Designing a minibinder for a TrmH family RNA methyltransferase

The starting design is a 70-residue minibinder that lays its first strand alongside a strand of its target, a TrmH family RNA methyltransferase from Bacteroidota.

Target sequence: MEKISTLQAPQGILALVNIPETTTIDRTVLRNNFSLVLDGIQDPGNLGTIIRTADWFGFKHVICSSNTVEVYNPKTVQATMGSLCRVNVSYQDLAGLLTDISMPVFGAMLNGSSLYETQWGTEGLVILGNEGQGVSPEIVNLIDRPVTIPRVGQAESLNVAVSAAIFCADISRNLNK

Starting design: SRRFLLMRAATGMPIGVVTMKDGKASVDLPESVKVTPDIIRKTKAALIRDGLIDPDWTVVVDGQHLEFRR

The predicted pose of the binder on its target:
């Protein structure tokens, strides 16, 4: 199978983009924005979908716990469909971040206030938990505003990426008013 | 180690991850990307263009994994 790259140099070119070393996020970039905070997301597909959802709604930051699945694995990269180039994904100790943060900390919880009554304001961190275990106990204690997507039916849980989308959609609707 | 997204330049679509470690360039491609001589050649060209490998390096292919080495 013959390919003559000199005849088609502009088309089909692959490029390399440096992946930065892991760094602690500068908290000032979080001000006046909403950011997703992921506590122990294990499924590469869920992570990729959440990143694409963040891109869709214009949320520039996704902050992951150290035990969240590696975003730079091929399955996750594929699932982002290019959004990984537009959304800043970082890994750090969530307890350290949240203890010193001066923004509202919302969390997706079963025993929170209804999503439908949540007053989002203009900035915040929205915490989403592990697919099976939910938000870890240490992080639960750092949530200012637990928020619940009200259940009418009998399903025991929602997929975390679906939950992320519902939160992002409601926040976006609020910001457009 | 140093890591890079391998991307289609025309669209900005990432199609893989490159890891530079221990004097080698490792490339991991998702299952949706067919590993063809064309993809291998274009990947090598990108690595050479960025000064990460030399033209005389060889490649070993193992499924969705490419390893470029001296």
């Amino acid at each position: 199978m013959e390919k003559i790259s000199t005849l088609q140099a502009p088309q089909g070119i692959l490029a390399l983009v440096n992946i930065p070393e892991t760094t602690t996020i500068d908290r000032t970039v979080l001000r006046n924005n909403f950011s997703l905070v992921l506590d122990g997301i294990q499924d590469p597909g869920n992570l990729g979908t959440i990143i694409r959802t963040a891109d869709w709604f214009g949320f520039k930051h996704v902050i992951c716990s150290s035990n969240t699945v590696e975003v730079y694995n091929p399955k996750t990269v594929q699932a982002t469909m290019g959004s990984l180039c537009r959304v800043n994904v970082s890994y750090q100790d969530l307890a350290g971040l949240l203890t010193d943060i001066s923004m509202p900390v919302f969390g997706a919880m079963l025993n929170g206030s209804s999503l439908y009554e949540t007053q989002w304001g203009t900035e915040g961190l929205v915490i989403l938990g592990n697919e099976g275990q939910g938000v870890s106990p240490e992080i639960v204690n750092l949530i200012d505003r637990p928020v619940t997507i009200p259940r009418v039916g009998q399903a025991e849980s929602l997929n975390v990426a679906v939950s992320a989308a519902i939160f992002c959609a409601d926040i976006s609707r609020n910001l457009n008013k | 180690s140093r890591r890079f997204l391998l991307m289609r330049a025309a669209t900005g679509m990432p199609i893989g991850v490159v890891t530079m470690k221990d004097g080698k360039a490792s490339v991991d491609l998702p299952e949706s990307v067919k590993v063809t001589p064309d993809i291998i050649r274009k990947t090598k060209a990108a690595l050479i263009r960025d000064g990460l490998i030399d033209p005389d390096w060889t490649v070993v292919v193992d499924g969705q994994h490419l390893e470029f080495r001296r």

Binder R3, L5, M7 and A9 form backbone hydrogen bonds with target I19, V17, A15 and I13. The binder's helix covers target L14 and L16, while binder P14 and P30 meet the target's helical region around V77. All structures and outcomes here are computed, so real binding may differ. Each design modifies the template, the best design so far.

1. Binder A9 lies against target I13, and binder D38 has no lasting contact. Does A9L with D38E leave binding unchanged? Yes, predicted binding is about the same, and the template stays. Leucine keeps the backbone bond and reaches target A15 without evident benefit, while the glutamate stays clear of the target.

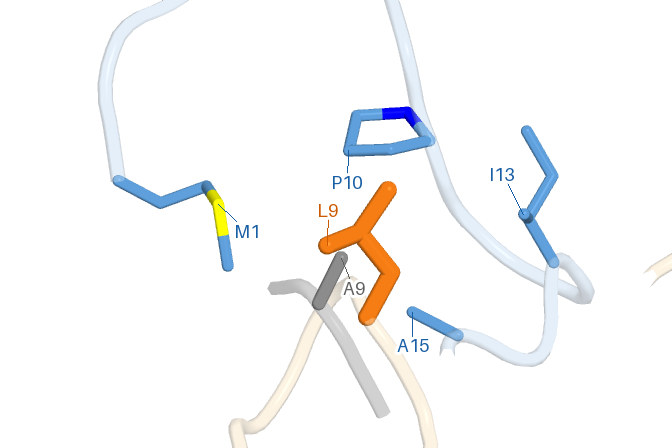
A9L beside target M1, P10, I13 and A15, with the old side chain gray, the new one orange and target residues blue. Dashes in these pictures mark polar contacts in a single prediction; the discussion ignores those that don't recur across predictions.

2. Binder E31 grazes target Q78, and binder L47 grazes target L16. What is the impact of E31D with L47A on binding strength? Modelled strength is essentially unaffected, so neither is kept. Aspartate loses the light touch and alanine retains its own, suggesting that neither original side chain contributes much here.

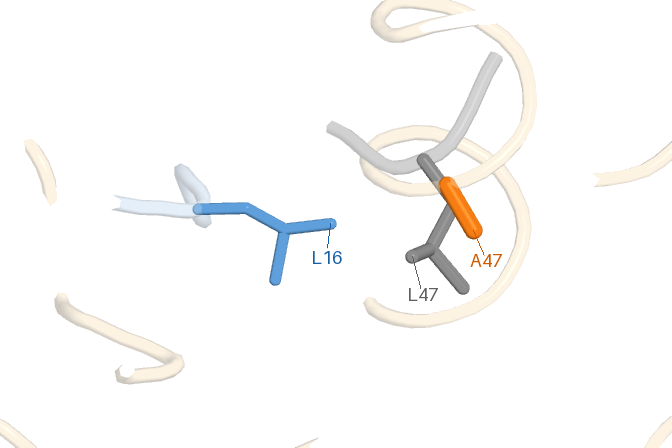
L47A beside target L16.

3. Binder I39, in the helix, only just reaches target L14, as binder E31 does target Q78. What is the binding outcome of I39F with E31D? Predicted binding improves, and this design becomes the template. Phenylalanine settles against target L14, which binder I15 ceases to touch, and aspartate makes no lasting contact. Since E31D also appears in the neutral design 2, fuller hydrophobic coverage of the leucine is the likelier cause.

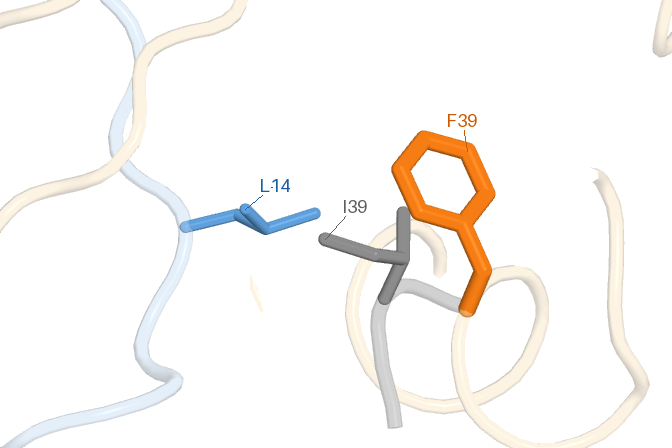
I39F beside target L14.

4. In a binder loop, P30 rests on target P74 and Q78, and binder S32 hydrogen-bonds to that glutamine. Would P30Q with S32N help or hurt the interaction? They are predicted to hurt and are dropped. The new glutamine touches only target Q78, and asparagine loses the hydrogen bond. Either change could loosen the loop's hold.

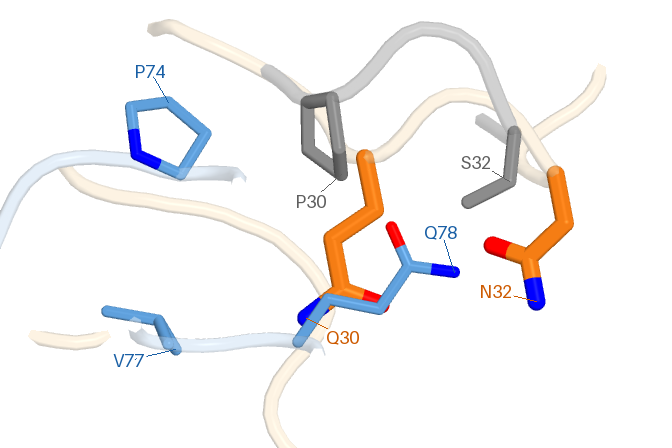
P30Q and S32N beside target P74, V77 and Q78.

5. Binder F4 spans target L16, V17 and N18, while binder F39 covers target L14. Does the F4V, F39W design represent an improvement in binding? No, it is a large predicted regression, and the template stands. No reliable bound arrangement emerges. Valine may cover too little of the target strand, or tryptophan may be too bulky.

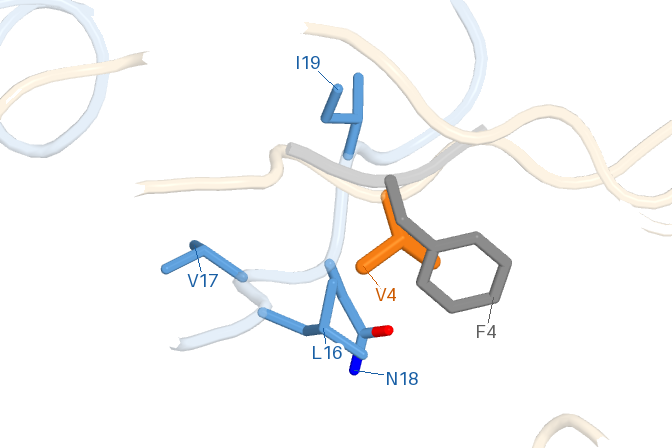
F4V beside target L16, V17, N18 and I19.

6. Binder L5 nestles among target I19, Y72 and V77, and binder D50 meets target L16. Does L5E with D50L impair binding? Yes, computed binding is severely impaired, and both are discarded. The binder cannot be placed with confidence. Burying a charge among hydrophobic residues is a plausible cause, though D50L may contribute.

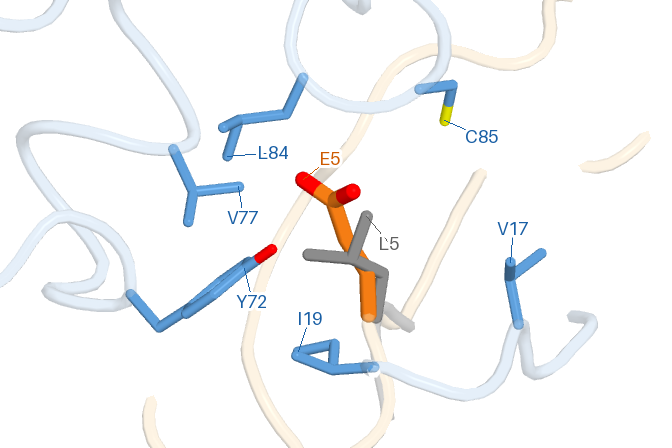
L5E, laid onto the template's pose, with target V17, I19, Y72, V77, L84 and C85.

7. Binder F4 lies across target L16 through N18, and binder A9 contacts target I13. Does F4A with A9F leave binding unchanged? No, predicted binding goes down, and the template stays. Alanine merely brushes the target strand, while the new phenylalanine adds target A15. Reaching that residue brings no evident gain in design 1, and here it probably cannot offset the lost ring at binder position 4.

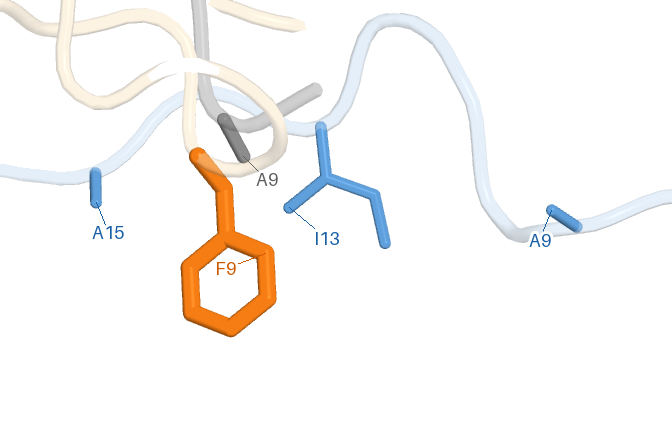
A9F beside target A9, I13 and A15.

8. Binder D28 touches target P74, and binder K42 lies along target G12 and L14. What impact does D28P with K42M have on binding strength? Expected strength decreases, so neither is kept. Both new residues retain those partners and, despite shifts elsewhere, the contacts do not explain the decline.

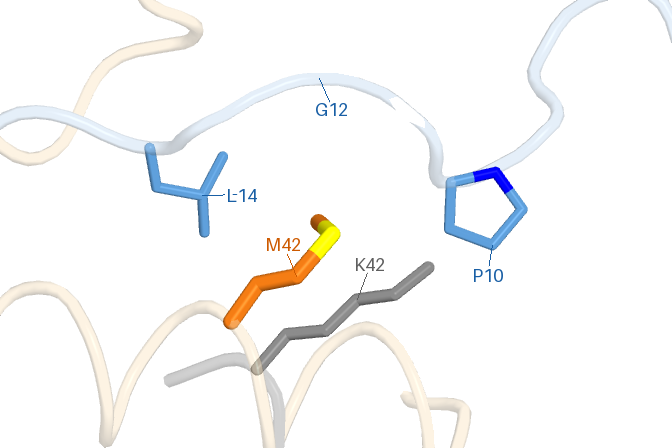
K42M beside target P10, G12 and L14.

9. Binder L5 contacts target I19, Y72 and V77, while binder A10 skims target T6, A9 and I13. How does binding fare with L5V and A10D? It is greatly impaired in the prediction, and the template holds. Valine keeps the backbone bond but trades target Y72 for C85, and aspartate finds no stable partner. The shorter side chain may fit the pocket poorly, or the added charge may be unwelcome.

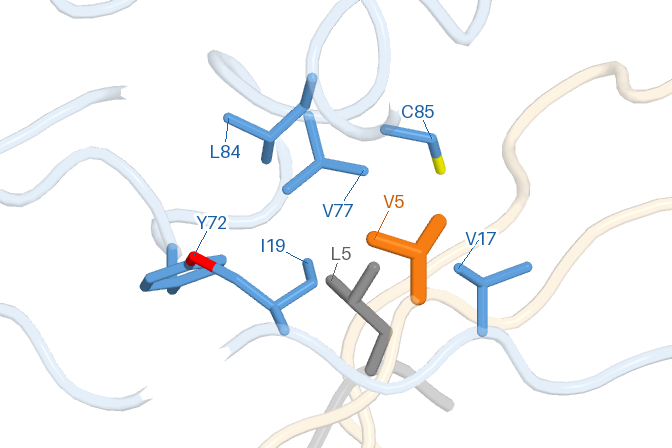
L5V beside target V17, I19, Y72, V77, L84 and C85.

10. Binder M7 leans on target V17 and C85, and binder F39 on target L14. Would M7S with F39D help or hurt? They hurt the modelled interaction and are set aside. Those side-chain contacts vanish, although serine keeps the backbone bond to target A15. Binder R3 also lets go of target I19 and Y72. Small polar residues probably leave these nonpolar surfaces poorly covered.

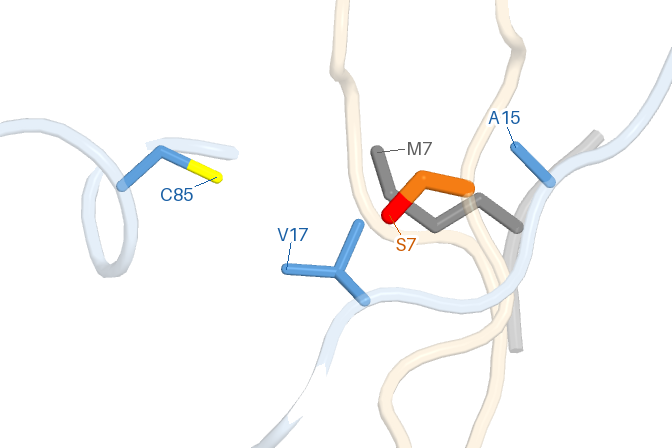
M7S beside target A15, V17 and C85.

11. Binder R3 forms a salt bridge with target E70 and touches target I19 and Y72; binder L6 sits against target L14 and L16. Is R3K with L6S an improvement? No, predicted binding regresses sharply, and both are dropped. No dependable complex emerges. Serine gives up hydrophobic bulk, and lysine, though still positive, may not reproduce arginine's broad contacts.

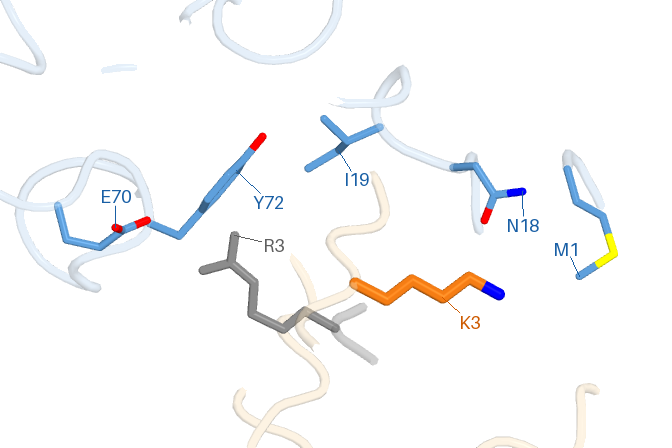
R3K beside target M1, N18, I19, E70 and Y72.

12. Binder R3 pairs with target E70 and, like binder L5, contacts target I19 and Y72. Does R3E with L5V impair binding? Yes, expected binding is far weaker, and the template remains. The binder's placement becomes uncertain. Glutamate could repel target E70, but L5V also appears in the much poorer design 9, so charge reversal cannot take sole blame.

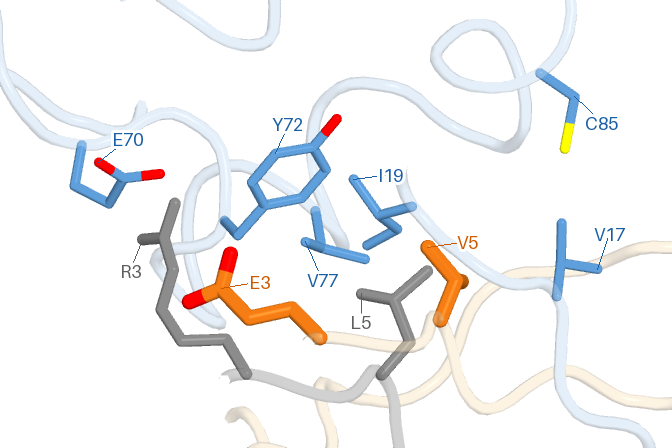
L5V and R3E beside target V17, I19, E70, Y72, V77 and C85.

13. Binder A9 meets target I13, and binder D50 meets target L16. Does A9L with D50S leave binding unchanged? Yes, computed binding is roughly level, and neither is adopted. Leucine keeps alanine's contacts. Serine hardly reaches target L16, but binder L52 now does, perhaps compensating.

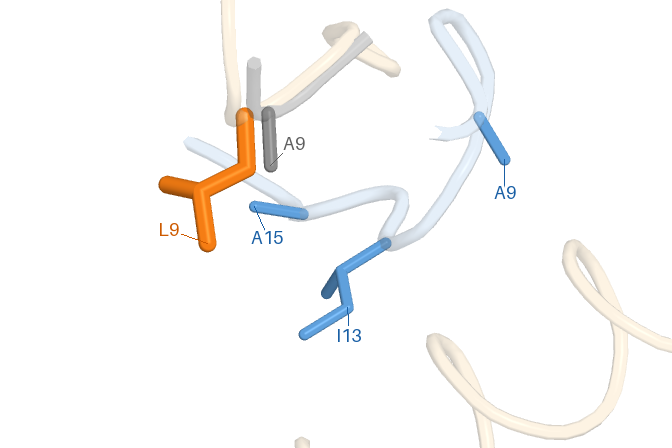
A9L beside target A9, I13 and A15.

14. Binder L6 touches target L14 and L16, and binder V18 also touches the latter. What is the impact of L6K with V18I on binding strength? Predicted strength decreases steeply, so the template stays. There is no trustworthy pose to inspect. A charge between two leucines seems more disruptive than the conservative V18I, though the substitutions are not tested separately.

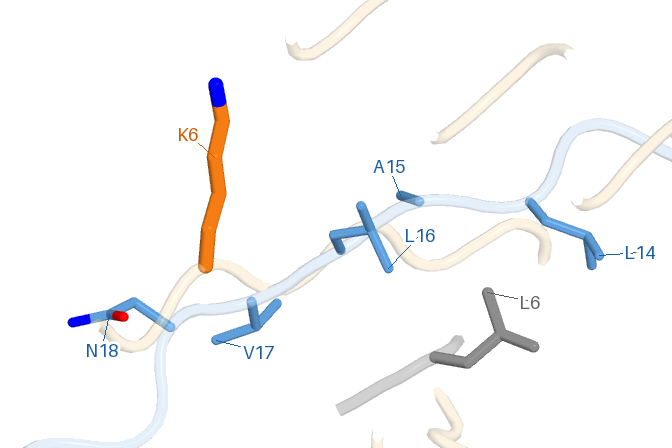
L6K, laid onto the template's pose, with target L14, A15, L16, V17 and N18.

15. Binder P14 fits against target V77 and G82, and binder S32 hydrogen-bonds to target Q78. What is the binding outcome of P14Y with S32Q? Modelled binding is badly impaired, and both are discarded. The binder finds no convincing position. Tyrosine may crowd a snug site, and glutamine may be too long to preserve serine's bond.

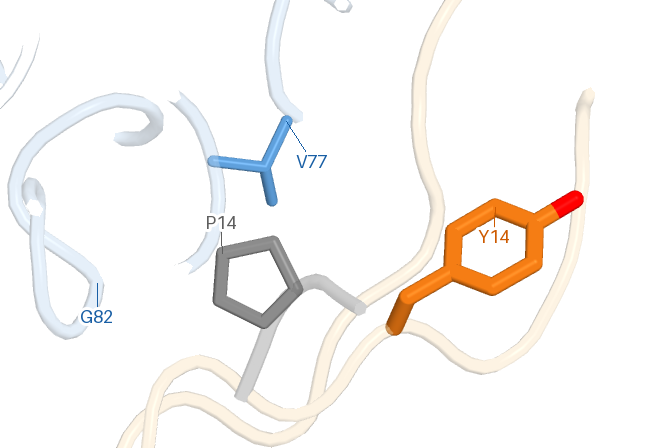
P14Y beside target V77 and G82.

16. Binder P30 rests on target P74 and Q78, while binder D31 has no lasting contact. Would P30V with D31E help or hurt? They are predicted to help greatly, and this design becomes the template. Valine adds target V77, which binder L5 releases. Binder E31 and S32 gain backbone hydrogen bonds to target Q78, while binder P14 and L47 engage target C85 and L16, respectively. Replacing proline with a compact hydrophobic residue may seat the loop better than the polar glutamine of design 4, though the restored glutamate may share the credit.

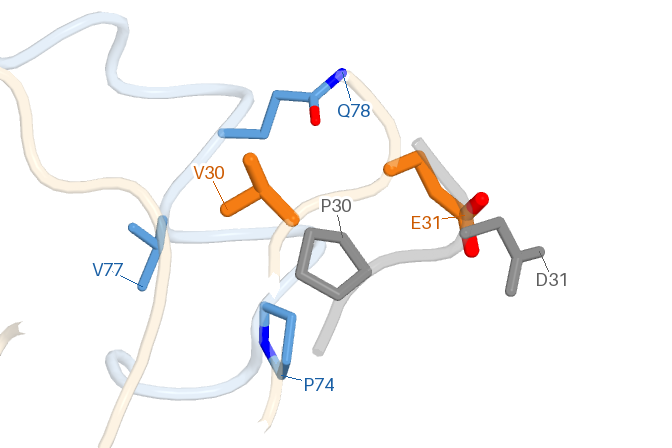
P30V and D31E beside target P74, V77 and Q78.

17. Binder D28 now only grazes target P74, and binder R49 hydrogen-bonds to the backbone of target L14. Does D28P with R49K represent an improvement? No, predicted binding is neither better nor worse, and the template stays. Proline contacts target P74 more fully, lysine loses the hydrogen bond, and binder R3 leaves target Y72. These effects may be small or may cancel. The tolerance of D28P here casts some suspicion on K42M in design 8.

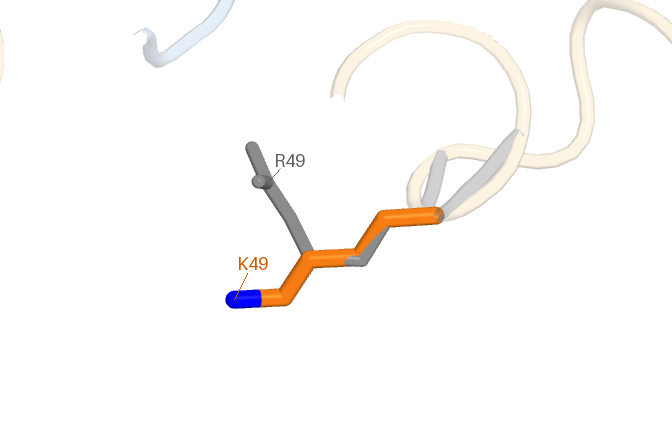
R49K, with the old binder laid onto the new pose.

The best design overall is design 16, predicted to bind far better than the start. It carries P30V and I39F, with position 31 back at its original glutamate.

Final design: SRRFLLMRAATGMPIGVVTMKDGKASVDLVESVKVTPDFIRKTKAALIRDGLIDPDWTVVVDGQHLEFRR

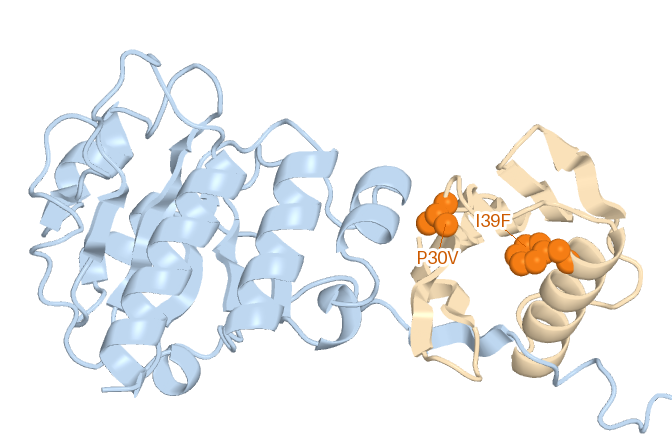
The whole final complex, with the target pale blue, the binder pale orange and side chains that differ from the start as orange spheres.

Against this target, the predictions favor a binder strand that pairs with the backbone from target I13 to I19 and carries substantial hydrophobic side chains: binder F4, L5, L6 and M7. Arginine at binder position 3 complements target E70. On the binder's helix, they favor phenylalanine at 39 over target L14, and probably lysine at 42. Near target V77 and Q78, they favor compact residues at binder 14 and 30, proline and valine respectively, with binder E31 and S32 supplying hydrogen bonds.

The predictions argue against shrinking the binder strand's hydrophobic residues, placing charges at binder 5, 6 or 39, or adding bulk at binder 14. Enlarging binder A9 brings no evident benefit. Because every design pairs two substitutions, these single-position preferences remain inferences.